# A minibinder against a bacterial Nudix hydrolase domain-containing protein

Target sequence: MLKYDKLIRPIAISIIRKNDSILVYERIDDISKEKFYRLVGGCIEFGELSRDALKREFQEELSLEIKNCKLLSTFESIFTFNTVKMHETVFLYASDFKDPNIYNKKNIEGLEGSRKFNAVWISVSDFLNEKYKIYPKEIVQYL

Starting binder: HRLRFTPEDFRVLREDRERVERAGARLGMSPEQKAAMVAAAASGAVGPSDLSPEQLAYVRAKLRYERRRRKILFSRELDLRREILAQ

In silico complex, binder last:
Amino acid sequence: MLKYDKLIRPIAISIIRKNDSILVYERIDDISKEKFYRLVGGCIEFGELSRDALKREFQEELSLEIKNCKLLSTFESIFTFNTVKMHETVFLYASDFKDPNIYNKKNIEGLEGSRKFNAVWISVSDFLNEKYKIYPKEIVQYL
Amino acid sequence: HRLRFTPEDFRVLREDRERVERAGARLGMSPEQKAAMVAAAASGAVGPSDLSPEQLAYVRAKLRYERRRRKILFSRELDLRREILAQ
Repeated sequence: MLKYDKLIRPIAISIIRKNDSILVYERIDDISKEKFYRLVGGCIEFGELSRDALKREFQEELSLEIKNCKLLSTFESIFTFNTVKMHETVFLYASDFKDPNIYNKKNIEGLEGSRKFNAVWISVSDFLNEKYKIYPKEIVQYL
Repeated sequence: HRLRFTPEDFRVLREDRERVERAGARLGMSPEQKAAMVAAAASGAVGPSDLSPEQLAYVRAKLRYERRRRKILFSRELDLRREILAQ
């Protein structure tokens, strides 16, 4: 049995808005070839409040500070990724970047572990009309 | 079946490990003392105000390294599961 088999992962993620767009990054399931978007964030560590985990993950992955972190909802997300069943307990926030100049960038480079990613601004309407998919799906209620 | 780290995995881990080593060289503490300090900080038994600036820098570097390593291992485990299931 692999070390991380059947783990429940508590995560903190955040909506960040720029006008009618939100900050997201793309993932692809390598088996189904499904492309989808996710919010920036990451796992909550033992002894860490979800708000503090969120701030730490933005600092570690994007080298950016966030402020005004407001908890919107908590929910569960159970899904399959790359044929592996995943189970997340989600703390969904709304936050702002501290530096207003970040909102003028079309791409924000990030690093998760060793995986490079680009966070981009995508129109909320493109998620609402299902032009693009965002996971967890519960995020849509707050867009 | 074996976990396989990529060249990029090794590069980012080496960079973080070097930061840990530089921060640790400034402390004059044994490996056991440094490990105990990190564990106490991670558990909340010791807060930032209980540590010198140099000790806090080391703890932060070490915990960041540990988190990156765990994120990489999680990704490699998912890759391995995908390979096994594709058989």

All structures and binding effects here are model predictions, and experiments might show something different.

## The binder's third helix and its surroundings

The first step is R76L, in the binder's third helix, where the arginine only grazes target S114. The swap is predicted to be damaging, so the starting design remains the running best. Leucine finds no lasting partner, while binder R67 and K71 gain contact with target E60; the contacts do not explain the loss.

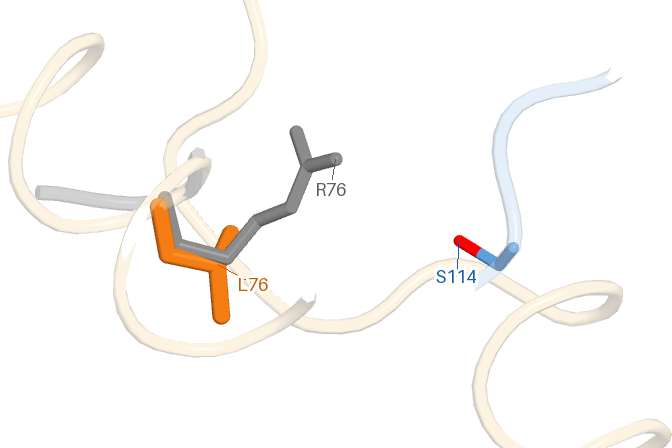
R76L near target S114, with the old side chain gray, the new one orange and target residues blue. Only one of the repeated predictions is pictured each time, with dashes for its possible hydrogen bonds; the discussion ignores those that don't recur across predictions.

Next come V12E, R76W and L78I. Binder V12, in the first helix, rests on target S114, which R76 brushes, while L78 lies against target V84. This variant comes out far behind in the prediction and is dropped. It cannot be placed reliably on the target. A charge replacing valine at a packed site may contribute, but no swap is isolated.

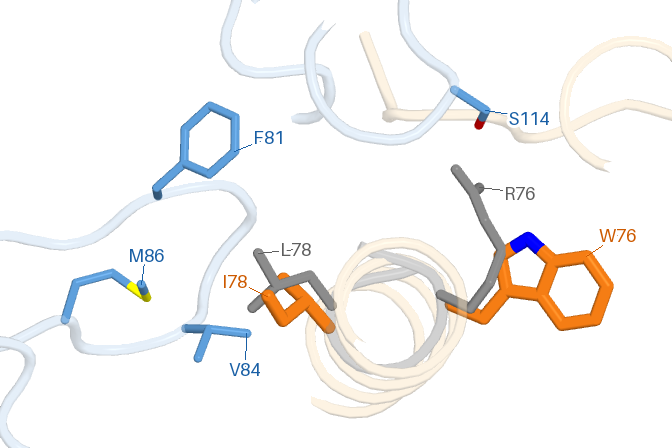
L78I and R76W overlaid on the earlier pose, with target F81, V84, M86 and S114.

R67E, I72W and L85S span the third helix. Binder R67 forms a salt bridge with target E60 and lies against E45 and R56; binder I72 covers target G113 and S114, and L85 meets target T83. The set is predicted to destabilize the complex severely and is discarded. No dependable binding mode emerges, perhaps because glutamate faces acidic neighbors or tryptophan crowds the loop.

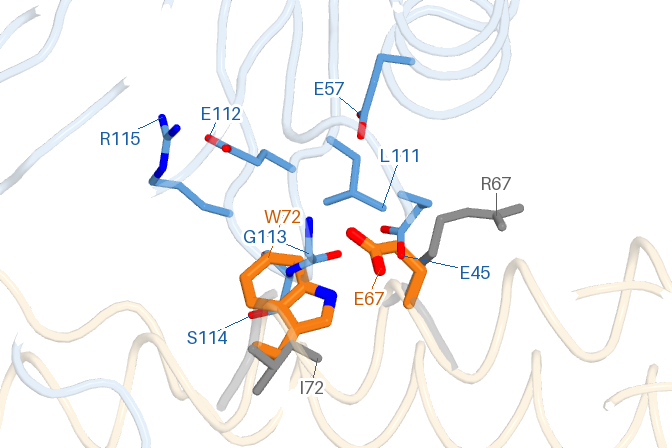
R67E and I72W on the earlier pose, with target E45, E57 and L111 through R115.

The following step combines R64Y, R67Q and E77Q. Both arginines contact target E60, while binder E77 lies along target L2, K3 and Y4, hydrogen bonding to the K3 backbone. The result is expected to be a much weaker binder and is not kept. Its placement is uncertain; losing the R67 salt bridge is one plausible cause.

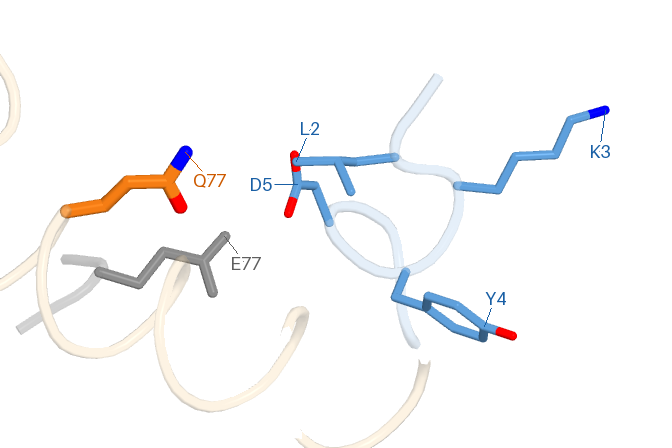
E77Q beside target L2, K3, Y4 and D5.

R68V shortens a third-helix residue that leans on target G113 and hydrogen bonds to its backbone. The swap is predicted to be tolerated, without displacing the running best. Valine still touches G113, suggesting that the lost hydrogen bond contributes little.

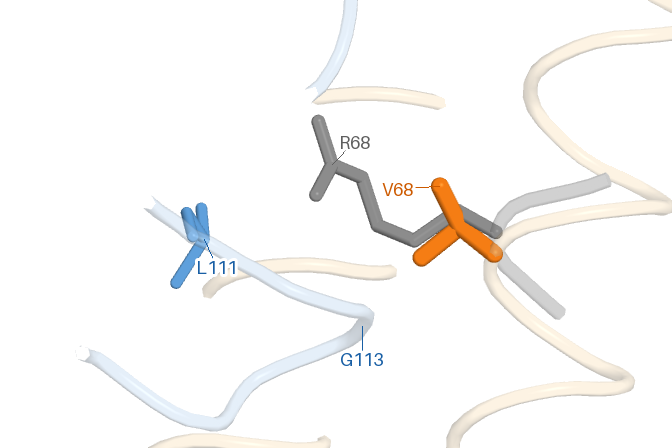
R68V with target L111 and G113.

## The target's V84 region and acidic patch

L78D puts a carboxylate where the binder's leucine meets target V84. It is predicted to be highly damaging, and leucine stays. Aspartate hydrogen bonds to target N82, but binder F74 loses target Y4 and M86, and binder E77 loses its bond to target K3. A nonpolar side chain here probably helps seat this whole stretch of helix.

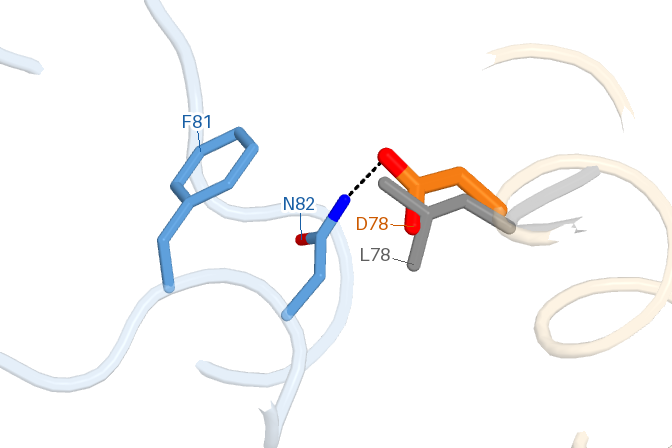
L78D with target F81 and N82, the old binder overlaid on the new pose.

R64F, R70I and L85I alter third-helix residues that respectively touch target E60, pair with E45 and rest on T83. The variant comes out about level in the prediction and is not adopted. Binder F64 and I85 keep those partners, whereas I70 gives up the salt bridge and merely skims target Y4. A new bridge from binder K71 to target E60 may compensate.

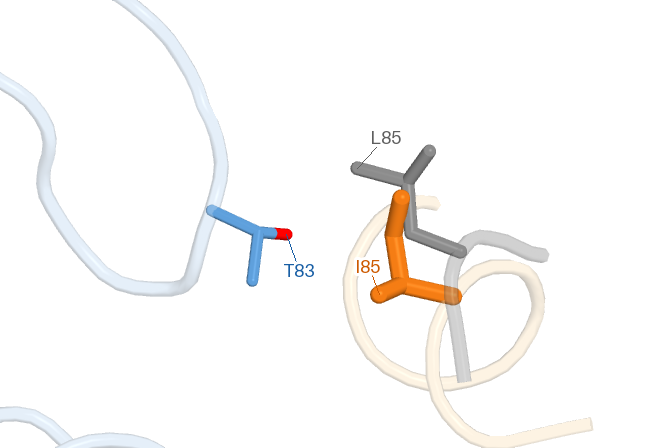
L85I next to target T83.

R67K retains the positive charge at the binder position facing target E45, R56 and E60. The prediction puts it far behind, so arginine remains. With no reliable pose, the reason is an inference: arginine's reach and broad guanidinium group may fit this charged patch in a way lysine cannot.

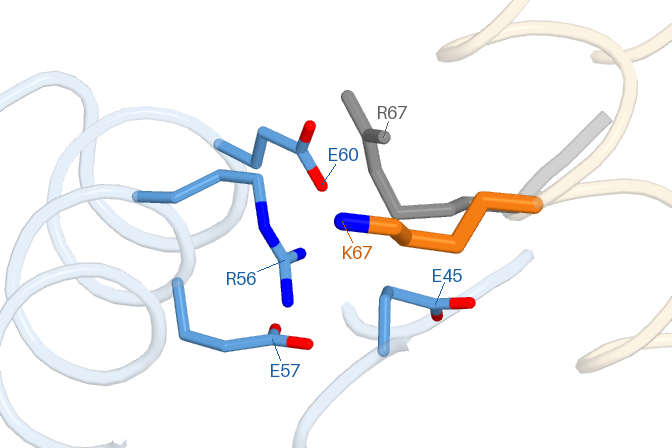
R67K on the earlier pose, with target E45, R56, E57 and E60.

Near the end of the third helix, R82V replaces an arginine lying against target I31 and N82. The swap is predicted to be advantageous and becomes part of the running best. Valine keeps both contacts and adds target D30, although binder D79 now sits near that like charge. A compact nonpolar group probably suits the surface around I31 better than a long, flexible, charged one.

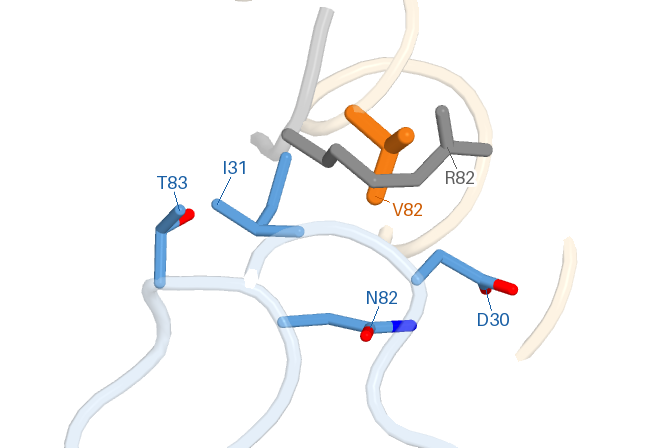
R82V among target D30, I31, N82 and T83.

## The binder's first helix and the target's loops

On this V82 background, V20A trims a first-helix residue with no persistent target contact. It is predicted to destabilize the complex greatly and is set aside. The binder no longer has a well-defined placement, which the contacts cannot explain.

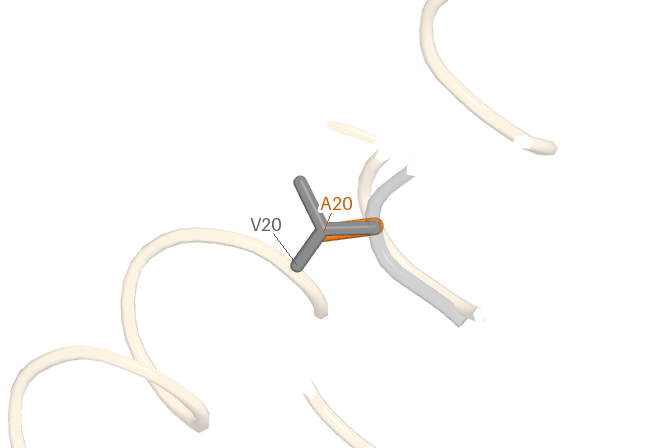
V20A on the earlier pose, with no target residue near enough to draw.

R70K, E77K and V82L come next. In the running best, R70 pairs with target E45, E77 rests on target Y4, and V82 sits against target D30, I31 and N82. A far weaker binder is expected, and the swaps are dropped. No trustworthy pose results. Charge reversal at 77 or a poorer fit at 70 or 82 could be responsible.

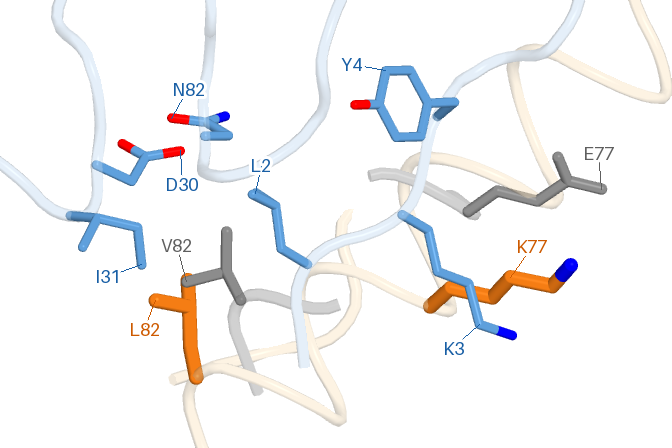
V82L and E77K with target L2, K3, Y4, D30, I31 and N82.

E77Y alone puts an aromatic ring at the binder position touching target Y4. The prediction is essentially unchanged, and so is the running best. Tyrosine reaches target M1, Y4 and V84 and hydrogen bonds to D5, so a wider footprint need not improve predicted binding.

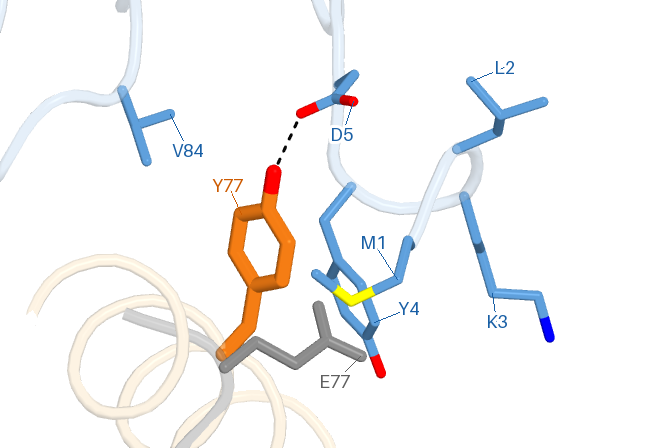
E77Y with target M1 through D5 and V84.

R70N, I72S and L73A shrink side chains in the middle of the third helix. Binder R70 bridges to target E45, I72 covers target G113 and S114, and L73 lightly brushes target Y4. Together they are predicted to be very damaging and are not retained. The binding geometry becomes uncertain. Since an earlier variant tolerates losing the R70 bridge, reduced nonpolar packing is a reasonable suspect.

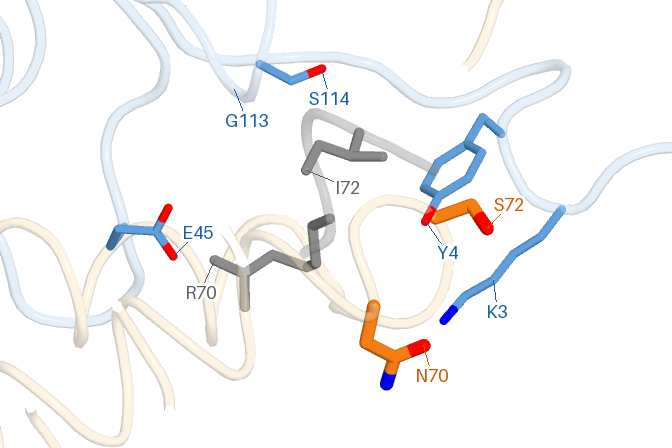
I72S and R70N on the earlier pose, with target K3, Y4, E45, G113 and S114.

Another step joins R64K and L78D with the reversion V82R. Beforehand, R64 touches target E60, L78 lies on target F81 and V84, and V82 meets target D30, I31 and N82. The variant comes out behind in the prediction and is discarded. Binder K64 keeps its contact and R82 forms a salt bridge with target D30, but D78 scarcely reaches target N82 and V84. The loss agrees with the single swaps favoring L78 and V82.

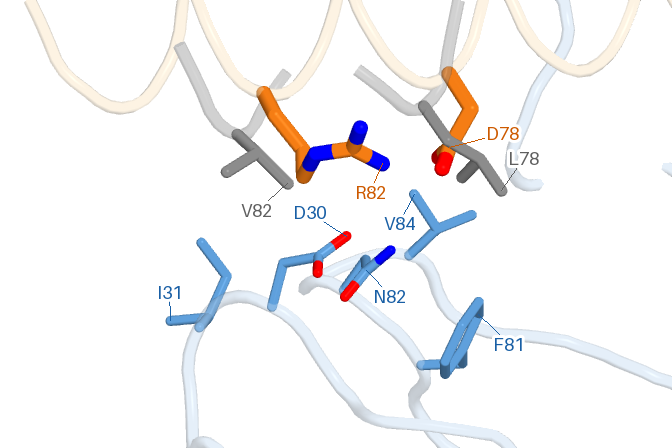
V82R and L78D with target D30, I31, F81, N82 and V84.

V20A, E77Y and L85S are then combined. Binder V20 has no regular target partner, E77 touches target Y4, and L85 rests on target T83. The combination is predicted to stabilize the complex, and all three swaps are carried forward. Binder Y77 again contacts target M1, Y4, D5 and V84, A20 remains unengaged, and S85 only grazes target I31 and T83. Alone, E77Y is neutral and V20A strongly unfavorable, so the gain may reflect L85S or an interplay among the swaps; the contacts do not settle it.

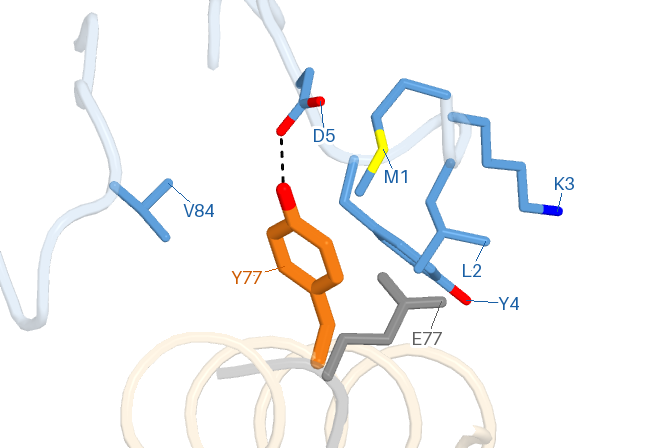
E77Y in the combined variant, with target M1 through D5 and V84.

R67I, R70P and L78M act on this new running best. Binder R67 engages target E45, R56 and E60, R70 pairs with target E45, and L78 covers target F81 and V84. The variant is expected to be a much weaker binder and is rejected. It has no convincing pose, plausibly because R67 is lost and proline disrupts the helix.

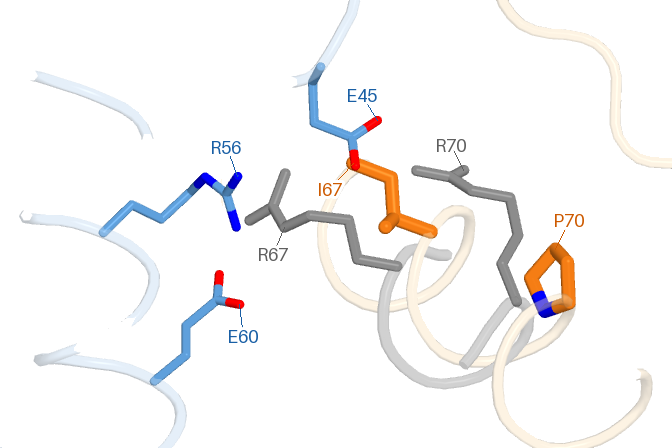
R67I and R70P on the earlier pose, with target E45, R56 and E60.

## The interface as a whole

The overall best design carries V20A, E77Y, R82V and L85S. It comes out far ahead of the start in the prediction, with a confidently modelled interface.

Final binder: HRLRFTPEDFRVLREDRERAERAGARLGMSPEQKAAMVAAAASGAVGPSDLSPEQLAYVRAKLRYERRRRKILFSRYLDLRVEISAQ

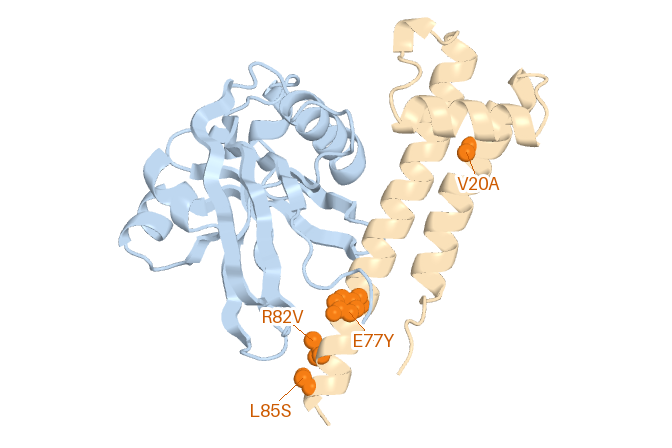
The final complex, with the target pale blue, the binder pale orange and side chains that differ from the start as orange spheres.

The predictions favor a third helix that presents positive charges to the target's glutamates: binder R67 to E60, R70 to E45, and K71 to E57 and E61. Arginine at 67 has the clearest support, since even lysine falls far behind. Binder positions 64, 68 and 70 appear more forgiving.

Further along, they favor nonpolar packing, with leucine at binder 78 against target F81 and V84, and compact valine at 82 against target I31. Tyrosine at 77 fits the target's N-terminal residues, though it comes out ahead only in combination. Binder I72 on target G113 and S114, F74 on target Y4 and M86, and R81 paired with target D5 also carry the modelled interface, but none is tested alone.

The predictions argue most directly against replacing R67 or putting aspartate at 78. With less certainty, because the swaps come in groups, they also discourage a very bulky or small polar residue at 72 and proline within the helix.